# An antibody Fv against Corynebacterium acyl carrier protein

The target is acyl carrier protein from Corynebacterium: MDFNDKAASENAVKTGAEGPNVFASVAKILQDVGGISAEDVTPESRFTEDLAVSSLNYIELIVNAEDAFGVRIEDADAKDLTTVQDLIDFINTNKAD

The starting Fv, numbered sequentially along its heavy (HC) and light (LC) chains, is: VH: EVQLVQSGAEVKKPGASVKVSCKASGYTSTYLIIHWVRQAPGQGLEWIGYIIAQYDVTTYRRKFQGRVTMTADTSTSTVYMELSSLRSEDTAVYYCARKSSSNKALAYWGQGTLVTVSS VL: DVQVTQSPSSLSASVGDRVTITCRSSQSVIYPKGKTYLSWYLHKPGKAPQLLIYEVSNRASGVPDRFSGSGSGTDFTLTISSLQPEDFATYYCQQRDVDVRTFGQGTKVEIK

In silico complex, binder last:
Amino acid sequence: MDFNDKAASENAVKTGAEGPNVFASVAKILQDVGGISAEDVTPESRFTEDLAVSSLNYIELIVNAEDAFGVRIEDADAKDLTTVQDLIDFINTNKAD
Amino acid sequence: EVQLVQSGAEVKKPGASVKVSCKASGYTSTYLIIHWVRQAPGQGLEWIGYIIAQYDVTTYRRKFQGRVTMTADTSTSTVYMELSSLRSEDTAVYYCARKSSSNKALAYWGQGTLVTVSS
Amino acid sequence: DVQVTQSPSSLSASVGDRVTITCRSSQSVIYPKGKTYLSWYLHKPGKAPQLLIYEVSNRASGVPDRFSGSGSGTDFTLTISSLQPEDFATYYCQQRDVDVRTFGQGTKVEIK
Repeated sequence: MDFNDKAASENAVKTGAEGPNVFASVAKILQDVGGISAEDVTPESRFTEDLAVSSLNYIELIVNAEDAFGVRIEDADAKDLTTVQDLIDFINTNKAD
Repeated sequence: EVQLVQSGAEVKKPGASVKVSCKASGYTSTYLIIHWVRQAPGQGLEWIGYIIAQYDVTTYRRKFQGRVTMTADTSTSTVYMELSSLRSEDTAVYYCARKSSSNKALAYWGQGTLVTVSS
Repeated sequence: DVQVTQSPSSLSASVGDRVTITCRSSQSVIYPKGKTYLSWYLHKPGKAPQLLIYEVSNRASGVPDRFSGSGSGTDFTLTISSLQPEDFATYYCQQRDVDVRTFGQGTKVEIK
């Protein structure tokens, strides 16, 4: 039964226009921790250069993303996520657990 | 050149809903972000909210929360604003507007749609 | 929500007059890099609003240099250095507060 549930979960993940809810959640977290309006956020936005996210706010973003999506984002991985799309891609790759 | 073309005037009864469309063209940005603003007779401009069409991200002024729904059809570059449970004070000209890519101000405006709510 | 109040609500002026309109917000909103998203709009009956000034003091494209903006914190000013016939309109300031935008109540500039 567990294997059937895992297969159904994988099929459910492959539905619709994949990604819009992850973007919306990331944009909301950026608003909550960084005071950044969702209307200013795009997938191409760089956290430091375009959105002016401080080191502290970036840490808070990562922690909130882990909680929201049930993923683990180690410090080494977090340092390589420079754009909103990078974070979205990491989340989509790792949340299947 | 950026253009926003809105649907025509509407007359509605109290308690009904209205859905106004706004078709965008001439923009260079990948993402379509549309704000809605209204002006009731004898009143100033009132911001309602916005939608990011590609991601269905919406933000509404608290006053309209629960009565307004913004949706989009990205294949036609068209957004919609639906206002439900209409009252006479919802009589207004409704504008869609788009921010400039560089300065975040509302630089581009539709022609306006008059919505009249009367018994 | 941030409240935005304009002064005066209306004024009468002649062509050539210097006109000053003030905008006061209930709180200061400063974005990263010291940005303040305070804008000014012109609105005539039957027309869409027109952007005049963005980020406190920058003129939008095509806006004559007789229009200028200034201010900081909670107090902002639009100045028309020499009023022209086409400038008789209602003027609105608009402040952006993170996720919402708030317009002032408007200032009607009428011919004397």

All structures and effects described here come from computation rather than experiment.

## CDR-H1 and CDR-L1

In terms of binding, the HC Y31R mutant is predicted to be improved, and it becomes the parent sequence. The CDR-H1 tyrosine rests against target T42 and P43 and hydrogen-bonds to E44. Arginine keeps the packing in a shifted pose but lacks the bond, so the contacts do not explain the gain.

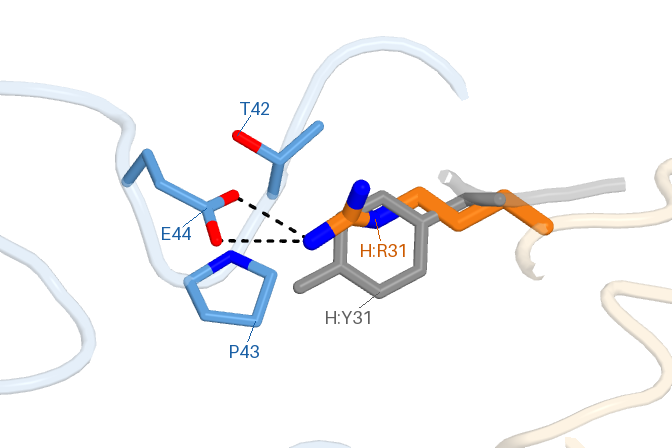
HC Y31R is shown beside target T42, P43 and E44, with the old side chain gray, the new one orange and target residues blue. These views use one predicted model apiece and draw its polar contacts as dashes; the description keeps to bonds found in a majority of the models.

Were the binder to take on LC K33N, the expected result would be better binding, so this swap is also kept. In CDR-L1, a hydrogen bond to the target E49 backbone gives way to a glancing contact with A52. The benefit may be indirect, since the Fv resettles and HC K99 gains a bond to the target E39 backbone and a salt bridge with D40.

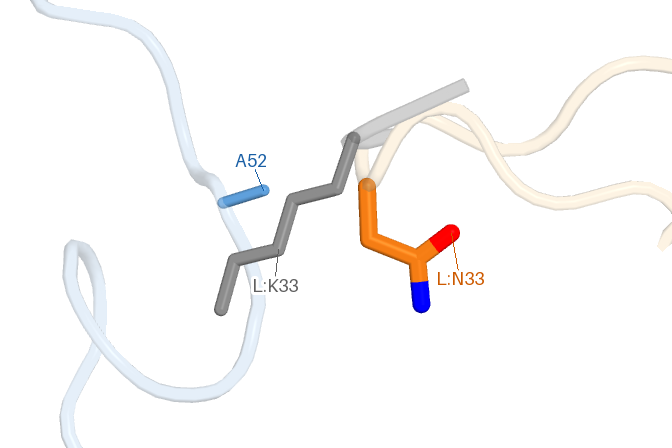
LC K33N is shown near target A52, with the old binder overlaid on the new pose.

## CDR-H3 and CDR-L3

Computed binding strength for HC K99R + LC V98G seems lower than for the parent sequence. The CDR-H3 arginine adds a salt bridge with target E39, but the CDR-L3 glycine gives up valine's packing against target Q31. LC D99 also leaves Q31, and HC K104 leaves target D40. These losses may outweigh the new bridge, though neither swap can be blamed alone.

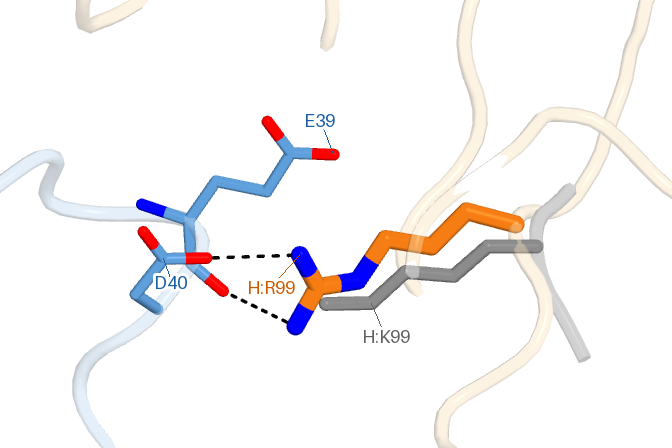
HC K99R is shown with target E39 and D40, with the old binder overlaid on the new pose.

LC R96L, within CDR-L3, is predicted to strongly disfavor binding. Arginine hydrogen-bonds to target S37 and pairs with D40, whereas leucine finds no lasting partner. HC K99 and HC K104 lose their hold on D40 too, suggesting that this positive charge helps seat the Fv on the acidic patch.

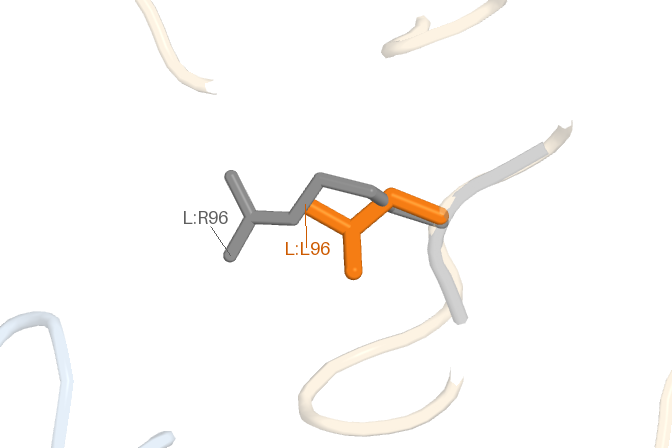
LC R96L is shown with the old binder overlaid on the new pose and no target residue near enough to draw.

## CDR-H2 and the LC loops

Modelled affinity after HC Y55K stands far below that of the parent sequence. Lysine still lies against target F23, but this CDR-H2 position loses its backbone hydrogen bond to target N21. A flexible, charged side chain is probably a poor substitute for a ring beside phenylalanine.

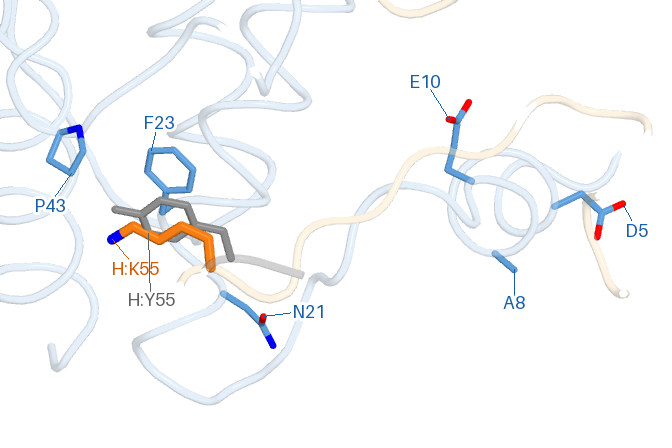
HC Y55K is shown among target residues including N21, F23 and P43.

Once LC P32V + LC N33M is made, the binder is expected to grip the target about as tightly as the parent sequence, which is retained. Proline's packing against target G35 and A52 disappears, and both new side chains only graze the region around target D50. New hydrogen bonds from LC Y31 to target S37 and D40, and from HC Y50 to S37, may offset losses here and at target Q31 and E39.

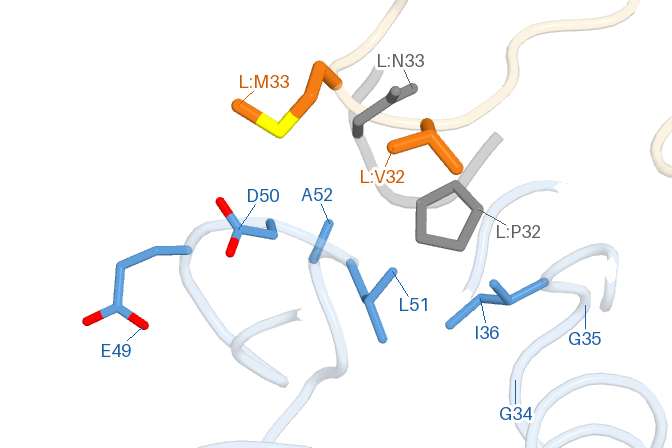
LC P32V + LC N33M is shown near target G35, E49, D50 and A52.

Binding of the HC Y50H mutant is predicted to be impaired. Both rings lie against target E39 from CDR-H2, but only tyrosine hydrogen-bonds to its backbone, perhaps because histidine is too short.

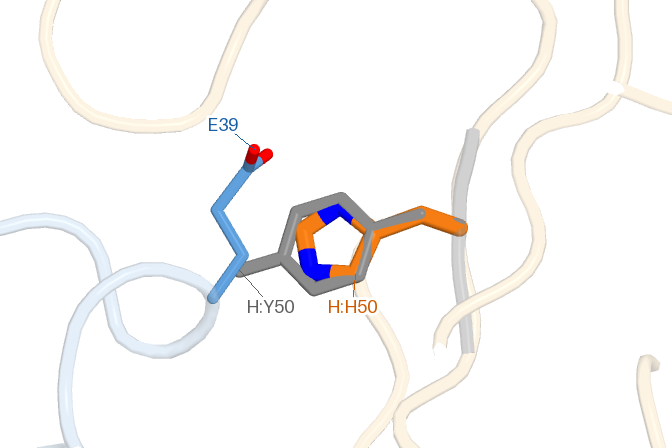
HC Y50H is shown beside target E39, with the old binder overlaid on the new pose.

Were the binder to adopt LC R96G + LC R101L, the predicted result would be a large loss of binding. In the parent sequence, these CDR-L3 arginines form salt bridges with target D40 and E39, respectively. The mutant cannot be placed reliably on the target, so lost charge pairing is only a plausible explanation.

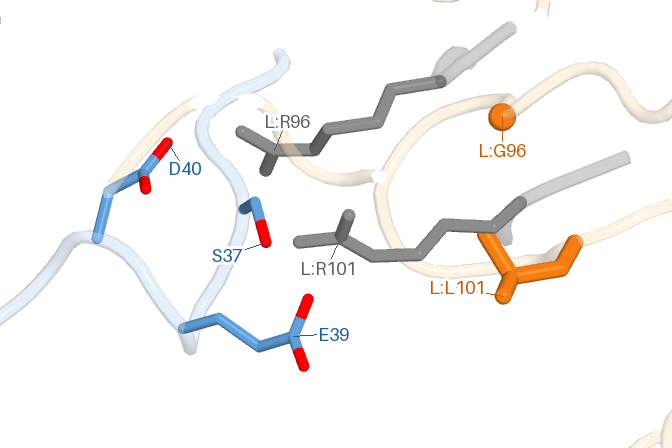
LC R96G + LC R101L is shown with target S37, E39 and D40.

## CDR-H2 and its neighbors, from target F23 to E44

Predicted binding strength for HC I33V + HC Y55F seems higher than for the parent sequence, and both swaps are carried forward. The smaller valine in CDR-H1 largely withdraws from target E39. Phenylalanine keeps the contacts with target N21 and F23 and adds P43. Nearby, HC V57 meets target F23 and HC R31 pairs with target E44. Better nonpolar packing is a reasonable reading, although neither swap is tested alone.

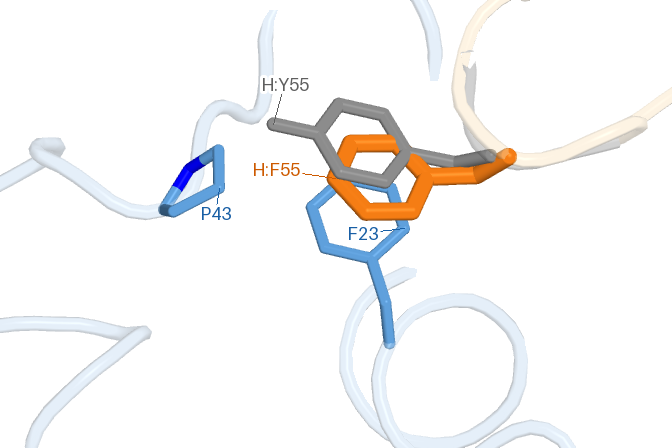
HC Y55F is shown with target F23 and P43, with the old binder overlaid on the new pose.

Within the binding region, HC Y50I + LC V98L is computed to disfavor binding heavily. Isoleucine loses tyrosine's bond to the target E39 backbone. Leucine spreads across target Q31, G35, I36 and S37, but without valine's backbone bond to S37. Broader packing apparently fails to make up for the lost polar contacts.

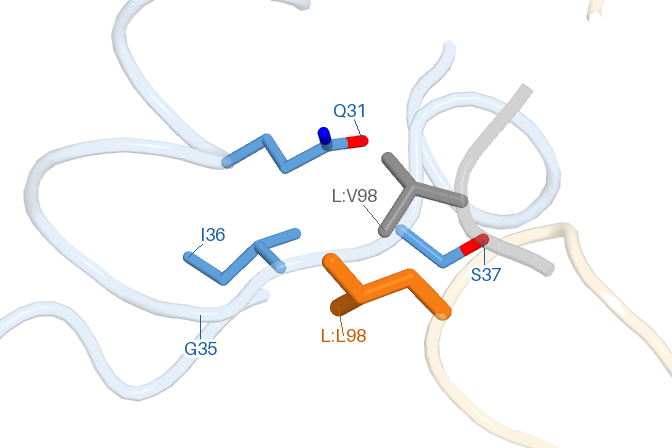
LC V98L is shown against target Q31, G35, I36 and S37.

Expected affinity after HC Y50F stands below that of the parent sequence. The ring keeps its contact with target E39 and adds A38, yet cannot bond to the E39 backbone. Because only a hydroxyl is removed, this mutant points most directly to the value of that bond.

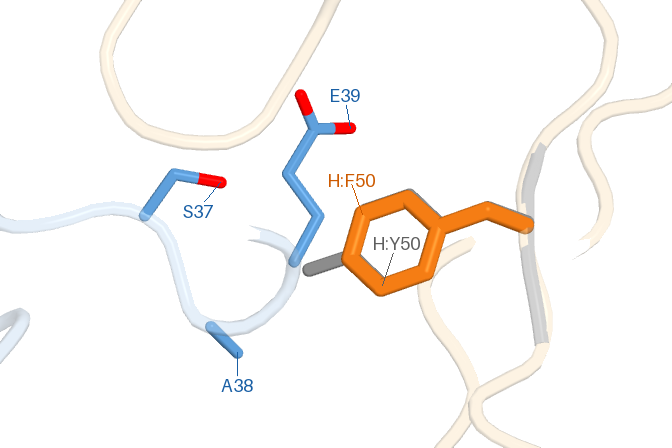
HC Y50F is shown near target S37, A38 and E39, with the old binder overlaid on the new pose.

Once HC Y50R is made, the binder is predicted to grip far more loosely than the parent sequence does. Arginine trades the backbone bond for a salt bridge with target E39, while HC V57 slips off target F23 and LC P32 off target A52. Even beside an acidic residue, positive charge seems unable to replace tyrosine's fit.

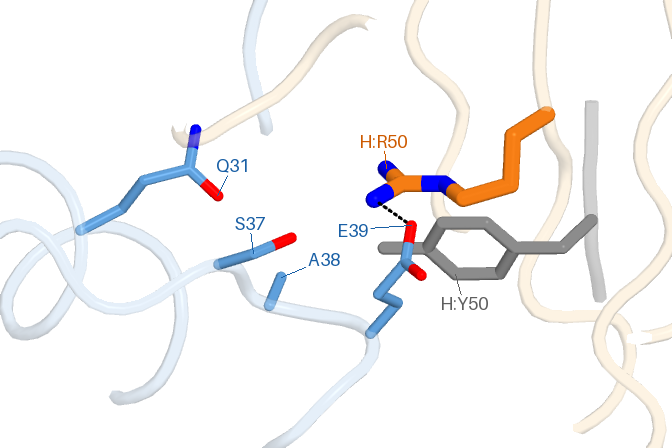
HC Y50R is shown with target Q31, S37, A38 and E39.

In modelled binding, the HC V57S mutant is severely impaired. The CDR-H2 valine nestles against target F23 and A24, a nonpolar surface that a small, polar serine probably covers poorly. No dependable structure of this complex emerges to confirm it.

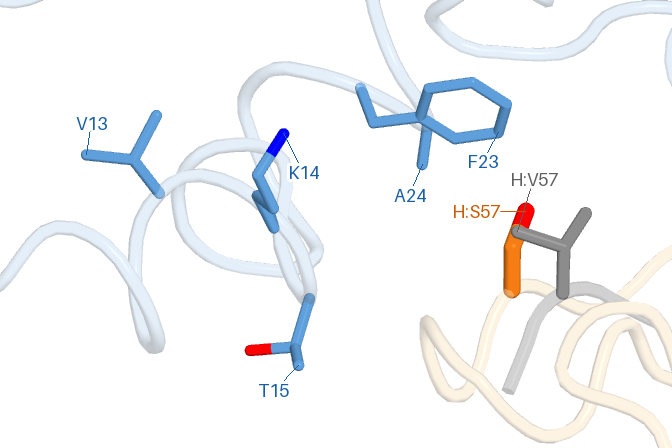
HC V57S is shown among target residues including F23 and A24.

Were the binder to take on HC V57F + LC Y31N, a loss of binding would be expected. Phenylalanine contacts target A24 and A38 but abandons F23, while asparagine retains only a faint touch on target G35, where tyrosine also skims S37 and D40. The new ring may be too bulky, but the swaps cannot be separated.

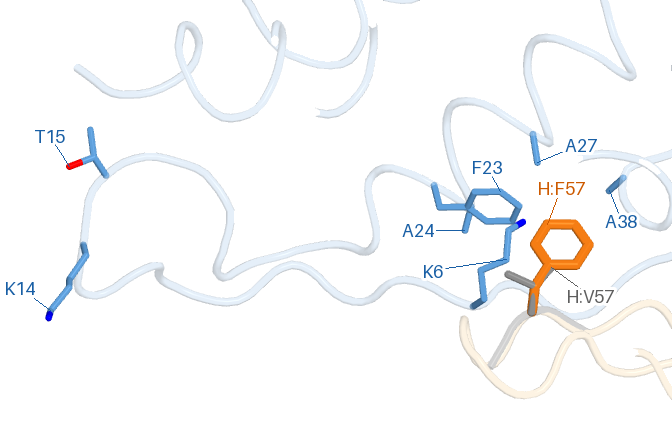
HC V57F is shown among target residues including F23, A24 and A38.

Computed binding strength for HC F55Y + HC V57T seems much lower than for the parent sequence. Tyrosine keeps the packing against target F23 and P43 but loses the backbone bond to N21, and threonine holds target A24 without F23. Both swaps add a hydroxyl, which this nonpolar patch may tolerate poorly.

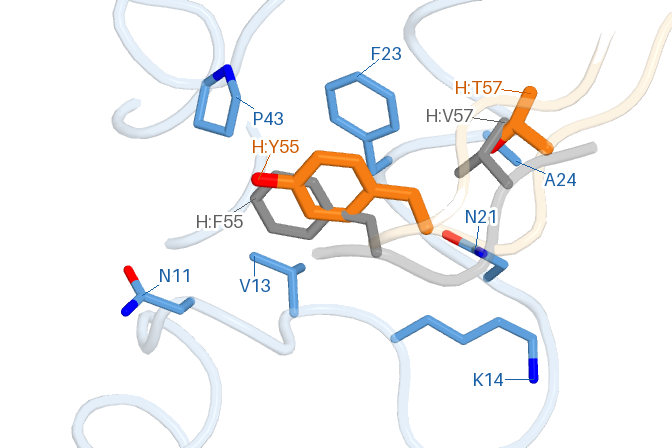
HC F55Y + HC V57T is shown near target N21, F23, A24 and P43.

HC R31Y + HC S101D, in CDR-H1 and CDR-H3, is predicted to favor binding and is kept. The restored tyrosine replaces a salt bridge to target E44 with a hydrogen bond and packing along T42, P43 and E44. Neither residue at HC 101 makes a stable target contact. Since arginine is preferred to tyrosine in the starting background, the gain may reflect the changed surroundings or an indirect effect of aspartate.

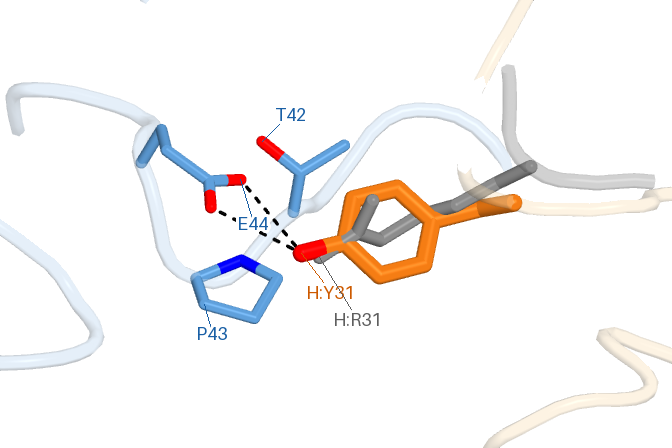
HC R31Y is shown beside target T42, P43 and E44.

## The interface as a whole

The best design carries HC I33V + HC Y55F + HC S101D + LC K33N and is predicted to bind far better than the starting Fv, with a confidently modelled interface.

Its sequence is: VH: EVQLVQSGAEVKKPGASVKVSCKASGYTSTYLVIHWVRQAPGQGLEWIGYIIAQFDVTTYRRKFQGRVTMTADTSTSTVYMELSSLRSEDTAVYYCARKSDSNKALAYWGQGTLVTVSS VL: DVQVTQSPSSLSASVGDRVTITCRSSQSVIYPNGKTYLSWYLHKPGKAPQLLIYEVSNRASGVPDRFSGSGSGTDFTLTISSLQPEDFATYYCQQRDVDVRTFGQGTKVEIK

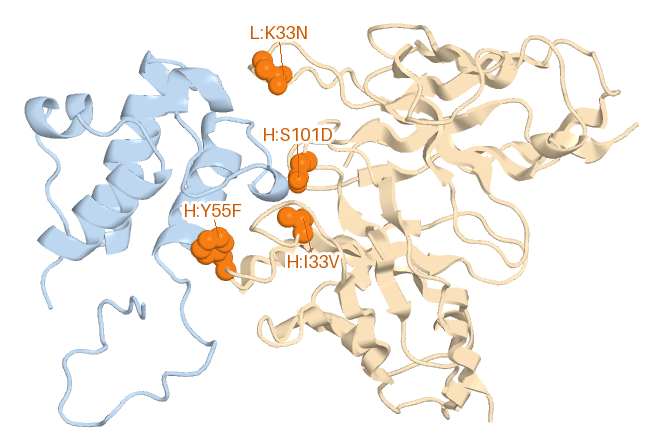
The whole final complex is shown with the target pale blue, the binder pale orange and side chains that differ from the start as orange spheres.

The predictions favor a binder that surrounds target E39 and D40 with the basic side chains of LC R96, LC R101, HC K99 and HC K104. Hydrogen bonds from HC H35 and HC Y50 complete this site, and tyrosine outperforms every replacement tried at HC 50. Around target F23, A24 and P43, they favor a nonpolar ring at HC 55 and a compact hydrophobe, valine, at HC 57. LC V98 and LC P32 cover the region around target G35, asparagine is preferred to lysine at LC 33, and HC 31 accommodates either tyrosine or arginine.

They disfavor stripping charge from the CDR-L3 arginine positions, placing polar side chains against target F23, and giving up the HC Y50 hydroxyl, even in exchange for a salt bridge.